# Minibinder variants against a glutaredoxin domain-containing protein

The target is a glutaredoxin domain-containing protein from Pentapetalae.

Target sequence: MDTITSMVAERPVVIFSRTSSCMSHSIKSLIRSYGANPTVYELDEVANGQAIERALVQHFQCQPSVPAVFIGQQFIGGADQVMSLQVQNQLVPRLIRANAIWVWNRT

Starting binder sequence: SERELRREAERLEEAADRILSRIRDEELYVAAFPRLAFAVLLVAVAARDRGLLSRELRRELRRAFYEVMRYAPEGSEGAEELVEFFERTVDQ

The two are predicted to dock like this:
Amino acid sequence: MDTITSMVAERPVVIFSRTSSCMSHSIKSLIRSYGANPTVYELDEVANGQAIERALVQHFQCQPSVPAVFIGQQFIGGADQVMSLQVQNQLVPRLIRANAIWVWNRT
Amino acid sequence: SERELRREAERLEEAADRILSRIRDEELYVAAFPRLAFAVLLVAVAARDRGLLSRELRRELRRAFYEVMRYAPEGSEGAEELVEFFERTVDQ
Repeated sequence: MDTITSMVAERPVVIFSRTSSCMSHSIKSLIRSYGANPTVYELDEVANGQAIERALVQHFQCQPSVPAVFIGQQFIGGADQVMSLQVQNQLVPRLIRANAIWVWNRT
Repeated sequence: SERELRREAERLEEAADRILSRIRDEELYVAAFPRLAFAVLLVAVAARDRGLLSRELRRELRRAFYEVMRYAPEGSEGAEELVEFFERTVDQ
């Protein structure tokens, strides 16, 4: 519980991922396409990755456990929820509110 | 609208067939496939979220999705994940 809270703290976008997941790659690519620089945790490469996956499933109801996306420290959800925000034109506004992307007000 | 989404699915299927059937360079093929598959998934999510998944639209989305998946590179490790996501989405 506190592990995930600390992992997302002070980071505008956090994506829990696996290097083997095509859907995780697609979601990372989508978010990066708007200029965001997400903090990515590849759970197949970290020692406590399975414990983190269990917490994502049990506490956040995230199945499949990856991708799991946090914006502004708020749990957004998995690929389904991010894609829903995208098709509703709400993903970019969320990234802006979280200071996840730079808005060049001069241009 | 359901008609708009059906047309978009058909457009994606036709574009995939034209682009992927003409590609001989494996690197270009591998780069294009994930984007086309993801585009079909986005249309499926949009249809589900708008309550437009009629039996006919489900059929059209399946045709578009599996047309793109026919071009999946040999040994594509993510293909099963994409299929599972797609089927879960259209099964709503």

All structures here, and all gains, losses and ties in binding, are computed rather than measured.

## 1. S76L

Binder residue S76 lies in a loop and has no lasting contact with the target. In this binder, S76L is predicted to reduce binding.

The leucine rests against target C22, and binder V45 picks up a contact with target V87. These added contacts do not explain the decline. The starting design remains the best so far.

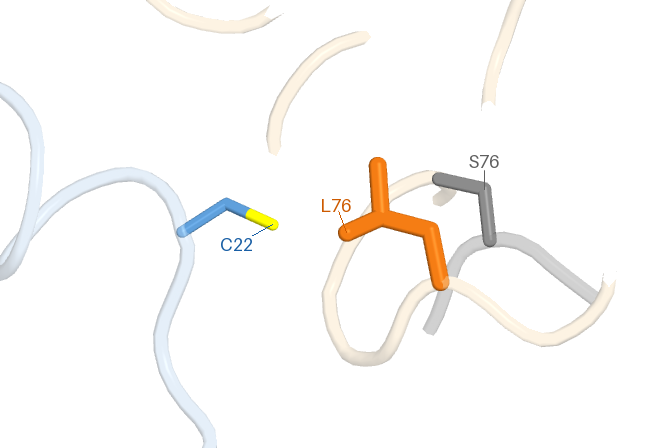
S76L beside target C22, with the old side chain in gray, the new one in orange and the target in blue. Dashes in these pictures mark polar contacts in a single prediction; the text goes by what most predictions agree on, which may be fewer bonds.

## 2. R88M

R88M removes a positive charge from binder helix 4, where the arginine makes no consistent target contact. Given R88M, the variant is expected to fall far short of the best design so far in binding the target.

The variant cannot be placed reliably on the target. The arginine may support the binder's fold or charge balance, but the contacts offer no explanation. R88 stays.

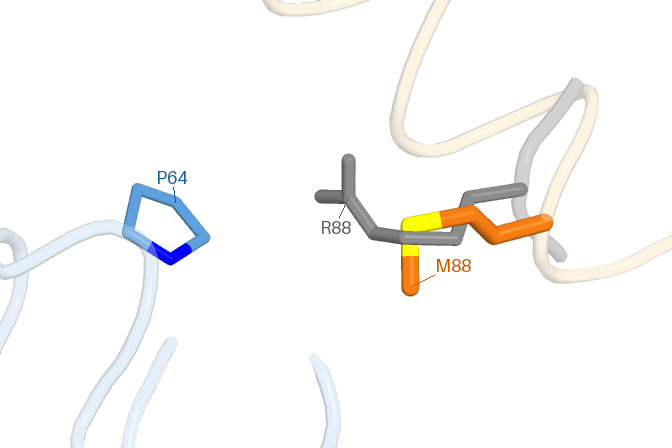
R88M, shown with target P64.

## 3. R48H

R48, in binder helix 2, forms a salt bridge with target D80. If R48H is introduced, binding to the target is predicted to weaken sharply.

No dependable bound arrangement emerges. Histidine is shorter than arginine and mostly uncharged, so it probably cannot keep the salt bridge, on which this version of the interface may rely. The replacement is dropped.

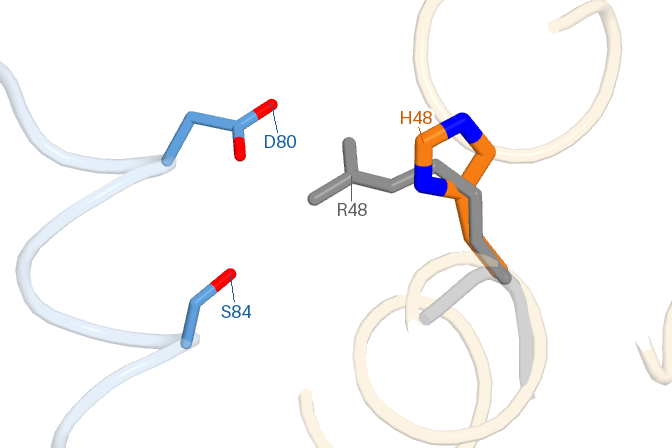
R48H with target D80 and S84, the variant superimposed on the earlier design's pose.

## 4. E81Q

E81, in binder helix 4, lies against target S21 and M23, and hydrogen-bonds to S21 and to the backbone of C22 and M23. For E81Q, the computed consequence is that binding worsens greatly.

The variant's position on the target is uncertain. Glutamine is about the size of glutamate but lacks its charge. Backbone NH groups at the start of a helix, as at target C22 and M23, favor a negatively charged acceptor, which is a likely reason for the loss. E81 is retained.

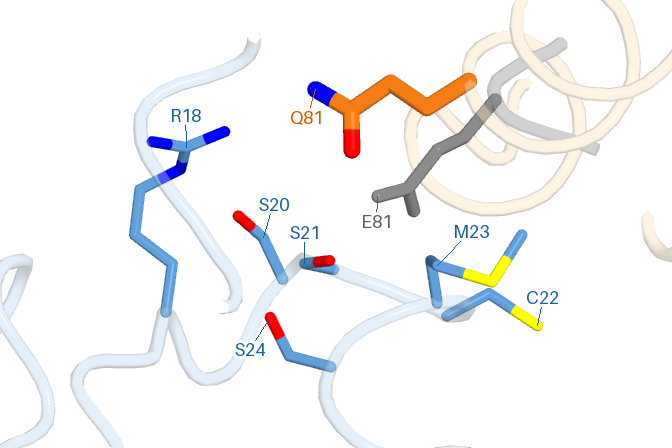
E81Q overlaid on the earlier design's pose, with target R18 and S20 through S24.

## 5. F85K

F85, in binder helix 4, nestles among target M23, A79, D80 and M83. Once F85K is made, the binder is expected to grip the target far more loosely than the best design so far does.

There is no trustworthy model of the complex. Although lysine could in principle pair with target D80, the rest of this patch is nonpolar and probably needs the broad hydrophobic surface of the ring. F85 stays.

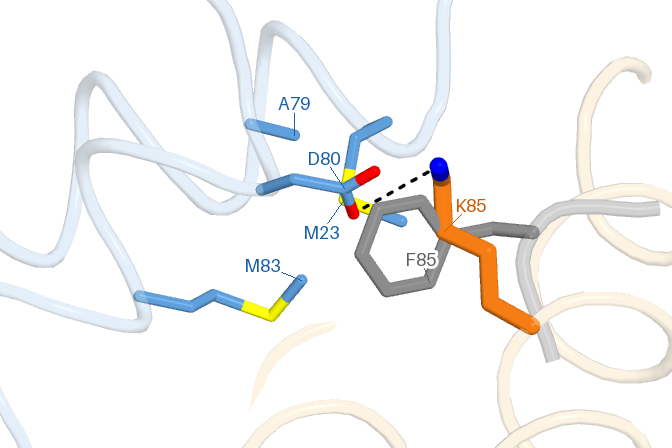
F85K among target M23, A79, D80 and M83.

## 6. L82Y

L82, also in binder helix 4, touches target C22. Here is what L82Y does to this binder: it raises predicted affinity substantially.

The tyrosine keeps the contact with target C22, reaches M23 and forms a hydrogen bond with S26. The gain plausibly comes from pairing a ring that covers the sulfur-containing side chains with a hydroxyl that meets a polar neighbor. L82Y is carried forward.

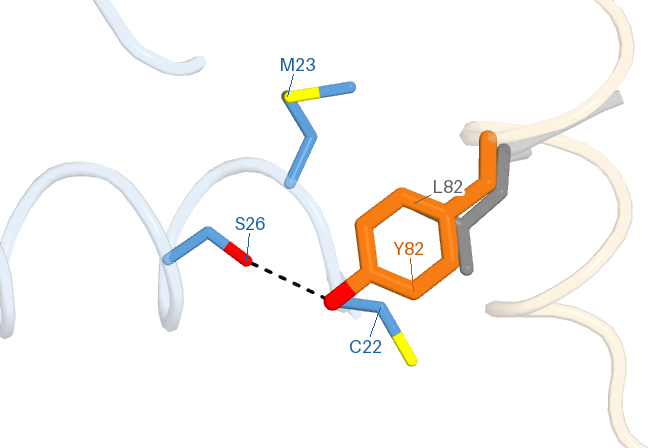
L82Y with target C22, M23 and S26.

## 7. F38W

F38, in binder helix 2, sits against target S26, I27, L30 and M83. In this binder, which now carries Y82, F38W greatly reduces predicted binding.

The tryptophan still meets target S26, I27 and M83 but loses L30. The larger ring system probably fits this mostly hydrophobic surface less well than a phenyl ring does. F38 is kept.

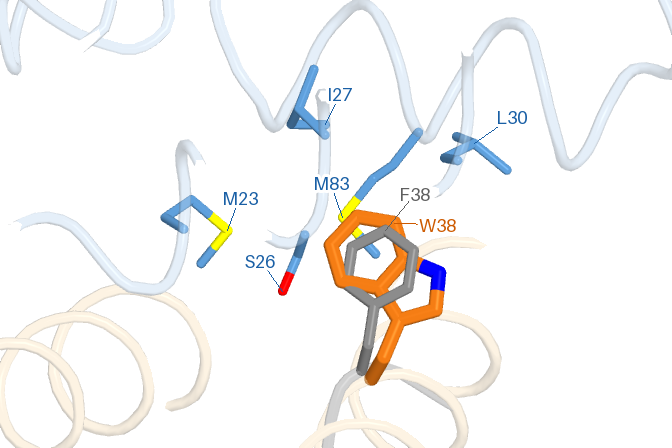
F38W surrounded by target M23, S26, I27, L30 and M83.

## 8. F85I

F85I puts a branched aliphatic side chain in place of the binder ring that contacts target M23, A79, D80 and M83. Given F85I, the variant is expected to fall well short of the best design so far in binding.

The isoleucine holds on to target M23 and M83 but no longer reaches A79 or D80. Taken with F85K, this suggests that the site needs the size and flat shape of phenylalanine as well as its hydrophobicity. The replacement is not kept.

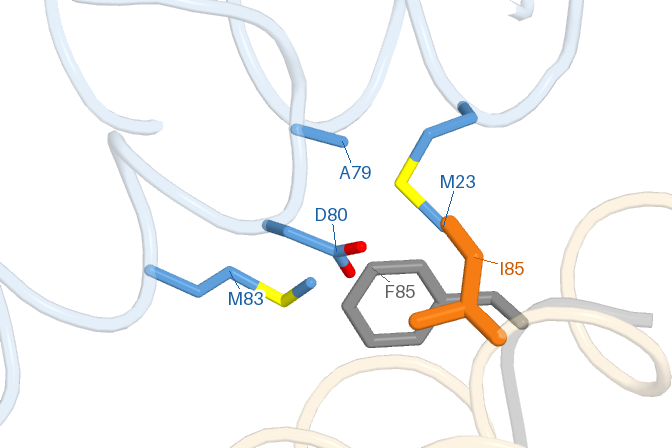
F85I facing target M23, A79, D80 and M83.

## 9. R88P

In the best design so far, binder R88 only grazes target P64. If R88P is introduced, modelled binding weakens a great deal.

No reliable binding mode is found. Proline lacks a backbone NH and may distort helix 4. Since methionine, which suits helices, also fares badly here, the loss of arginine itself may be the shared cause. R88 again stays.

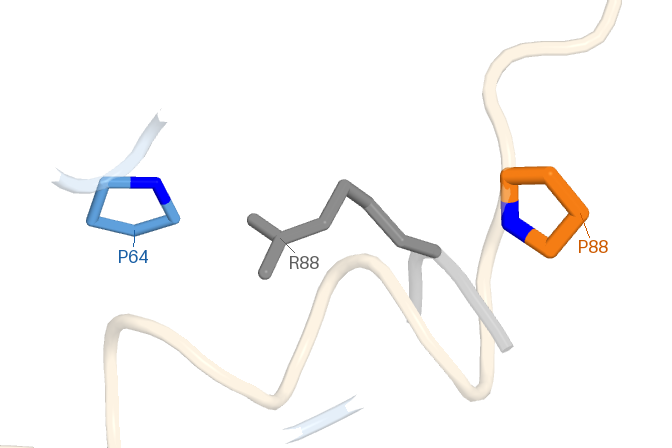
R88P near target P64, with the variant placed on the earlier design's pose.

## 10. L41I

L41, in binder helix 2, leans on target M23 in the best design so far. The predicted consequence of L41I is much poorer binding.

The isoleucine contacts target M83 instead of M23. The two side chains are isomers, but isoleucine branches closer to the backbone, which may put M23 out of reach or disturb the neighboring packing. L41 is retained.

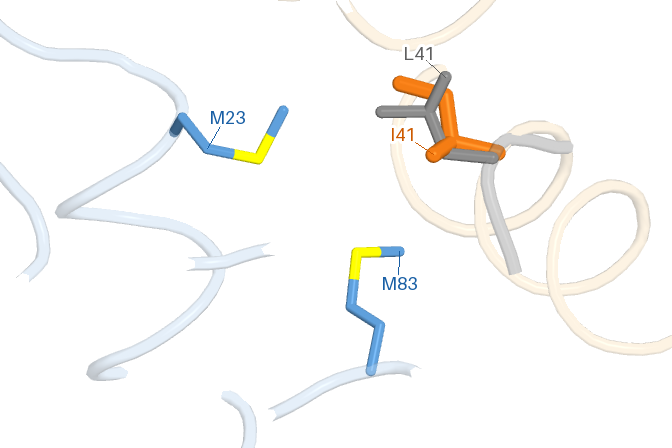
L41I with target M23 and M83.

## 11. E60D

E60 belongs to binder helix 3 and does not steadily engage the target. Once E60D is made, the binder is expected to hold the target about as tightly as the best design so far does.

The aspartate has no regular target partner either. Shortening a side chain outside the interface while keeping its charge probably changes little. E60D is not carried forward.

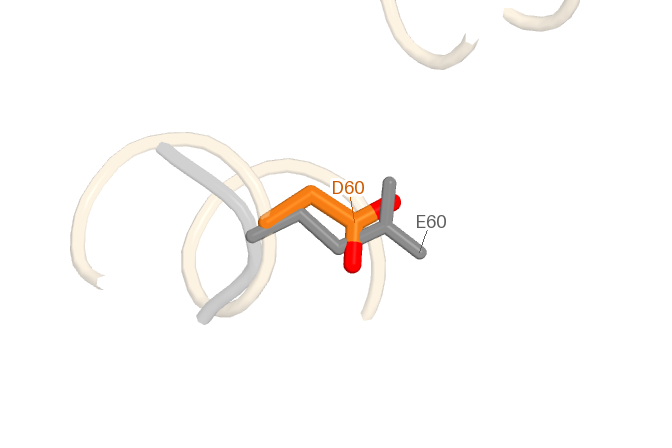
E60D, with no target residue close enough to be drawn.

## 12. Y82Q

Binder Y82 covers target C22 and M23 and hydrogen-bonds to S26. Here is what Y82Q does to this binder: it lowers computed affinity steeply.

The variant has no well-defined placement on the target. Glutamine can form hydrogen bonds but offers little nonpolar surface, while the original leucine offers only nonpolar surface. Tyrosine probably outperforms both because it supplies the two together, and it stays.

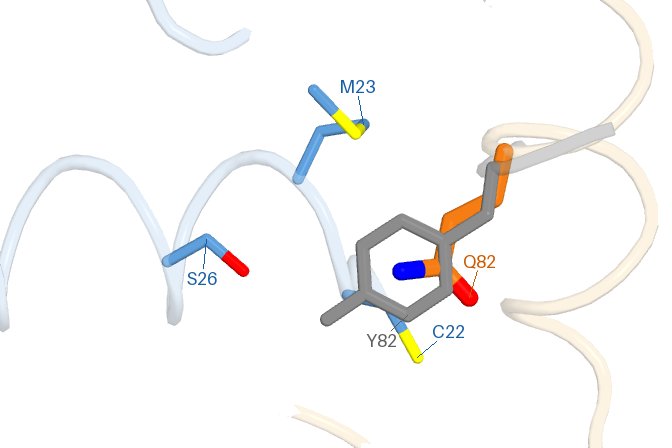
Y82Q alongside target C22, M23 and S26.

## 13. D91N

D91 sits in the loop at the binder's C-terminal end, without a persistent target contact. In this binder, D91N leaves predicted binding essentially unaltered.

The asparagine likewise makes no lasting contact. The same acid-to-amide change is very costly at binder E81, which suggests that the value of a charge depends on what it faces. D91 is left in place.

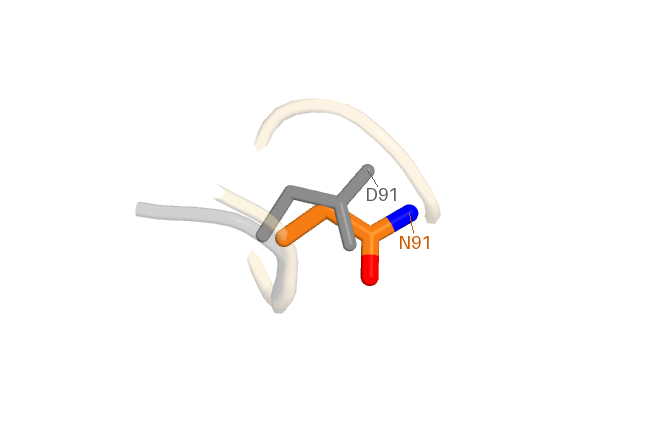
D91N, with no target residue near enough to show.

## 14. P34H

P34, in binder helix 2, has no stable contact with the target. Given P34H, the variant is expected to surpass the best design so far in binding.

The histidine lies against target C22 and H25. Its ring extends farther from the backbone than proline's and probably widens the interface along the target helix that binder F38 and Y82 already touch. P34H is carried forward with L82Y.

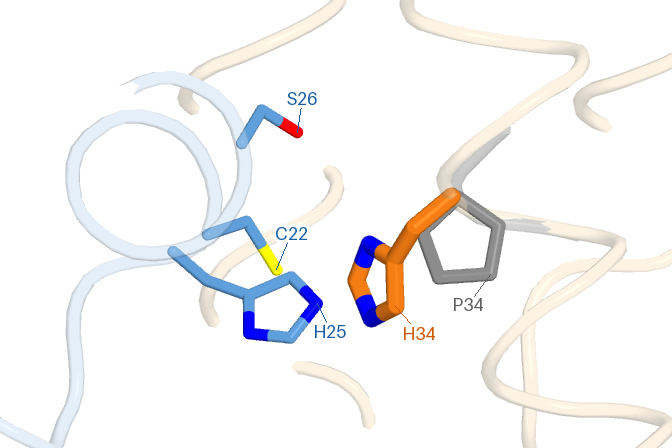
P34H next to target C22, H25 and S26.

## 15. S76L

In the design carrying P34H+L82Y, binder loop residue S76 just brushes target C22. If S76L is introduced here, binding to the target is predicted to improve.

The leucine settles against target C22, and neighboring binder E77 gains a contact with target S20. The same replacement is unfavorable in variant 1, where it also touches C22. One possible reason for the difference is that binder H34 and Y82 now flank that cysteine, so the leucine adds to a better-packed patch. S76L is carried forward.

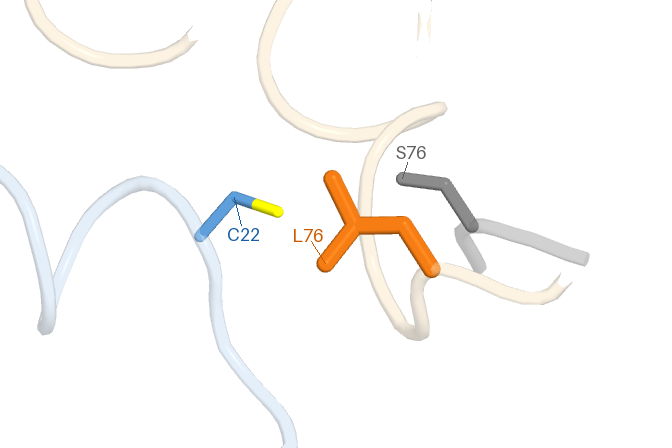
S76L, shown with target C22.

## 16. A39S

A39 follows F38 in binder helix 2 but has no regular target contact of its own. For A39S, the computed result is that binding holds at about the same level.

The serine does not engage the target either, and its small side chain seems to be tolerated without adding anything. A39 stays.

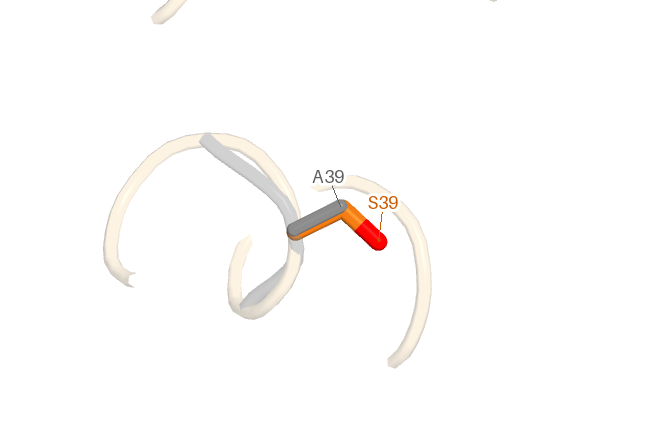
A39S, with no target residue within drawing range.

## 17. R48H

Binder R48 now forms a hydrogen bond with target S84 as well as the salt bridge with D80. Once R48H is made, the binder is expected to grip the target about as tightly as the best design so far does.

The histidine keeps neither interaction and finds no steady substitute, so its contacts do not account for the tie. In variant 3 the same replacement brings a large predicted loss. The contacts since added around target C22 may make the binder less dependent on the salt bridge. R48 is retained.

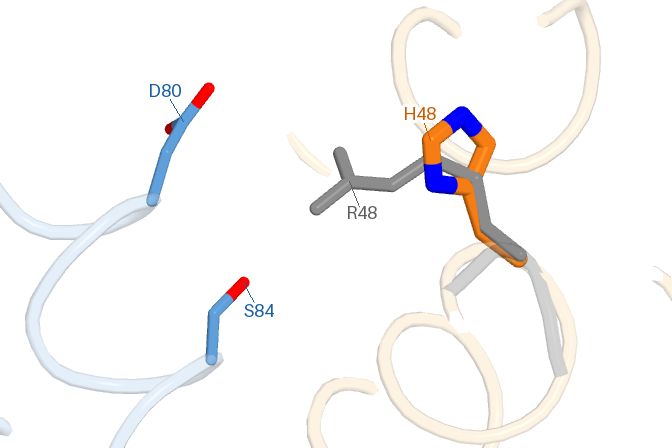
R48H beside target D80 and S84.

## The best design

The best design overall carries P34H+S76L+L82Y. It is predicted to bind far better than the starting design, and its interface is modelled with confidence.

Final binder sequence: SERELRREAERLEEAADRILSRIRDEELYVAAFHRLAFAVLLVAVAARDRGLLSRELRRELRRAFYEVMRYAPEGLEGAEEYVEFFERTVDQ

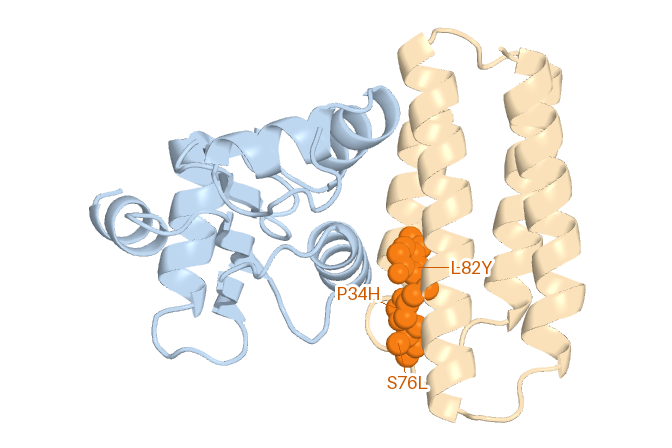
The whole final complex, with the target in pale blue, the binder in pale orange and the side chains of P34H+S76L+L82Y as orange spheres.

## What this target wants from a binder

The predictions favor a closely fitted hydrophobic face, built from binder helices 2 and 4, over target M23 and M83. Phenylalanine is preferred at binder position 38, where it reaches target I27 and L30, and at position 85, where it spans both methionines and extends to A79 and D80. Leucine is preferred at position 41, against target M23. Binder L42, V45 and A46 continue this face across target M83, Q86 and V87, although no variant tests them.

Around target C22, the predictions favor a negatively charged glutamate at binder position 81, to accept hydrogen bonds from the target backbone, and a tyrosine at 82, to combine packing with a hydrogen bond to target S26. Histidine at 34 adds to this patch, and leucine at 76 helps in the design that already has H34 and Y82. Elsewhere, binder R48 and D49 make polar contacts with the target's D80 and S84 region, with the arginine mattering much more in the starting design than in the final one.

The predictions argue against neutralizing binder E81, replacing the rings at 82 or 85, enlarging F38 to tryptophan or changing the branching of L41. They also favor keeping R88, despite its scant contact with the target. Conservative replacements at binder positions 39, 60 and 91, which lack steady target contacts, make little difference to predicted binding.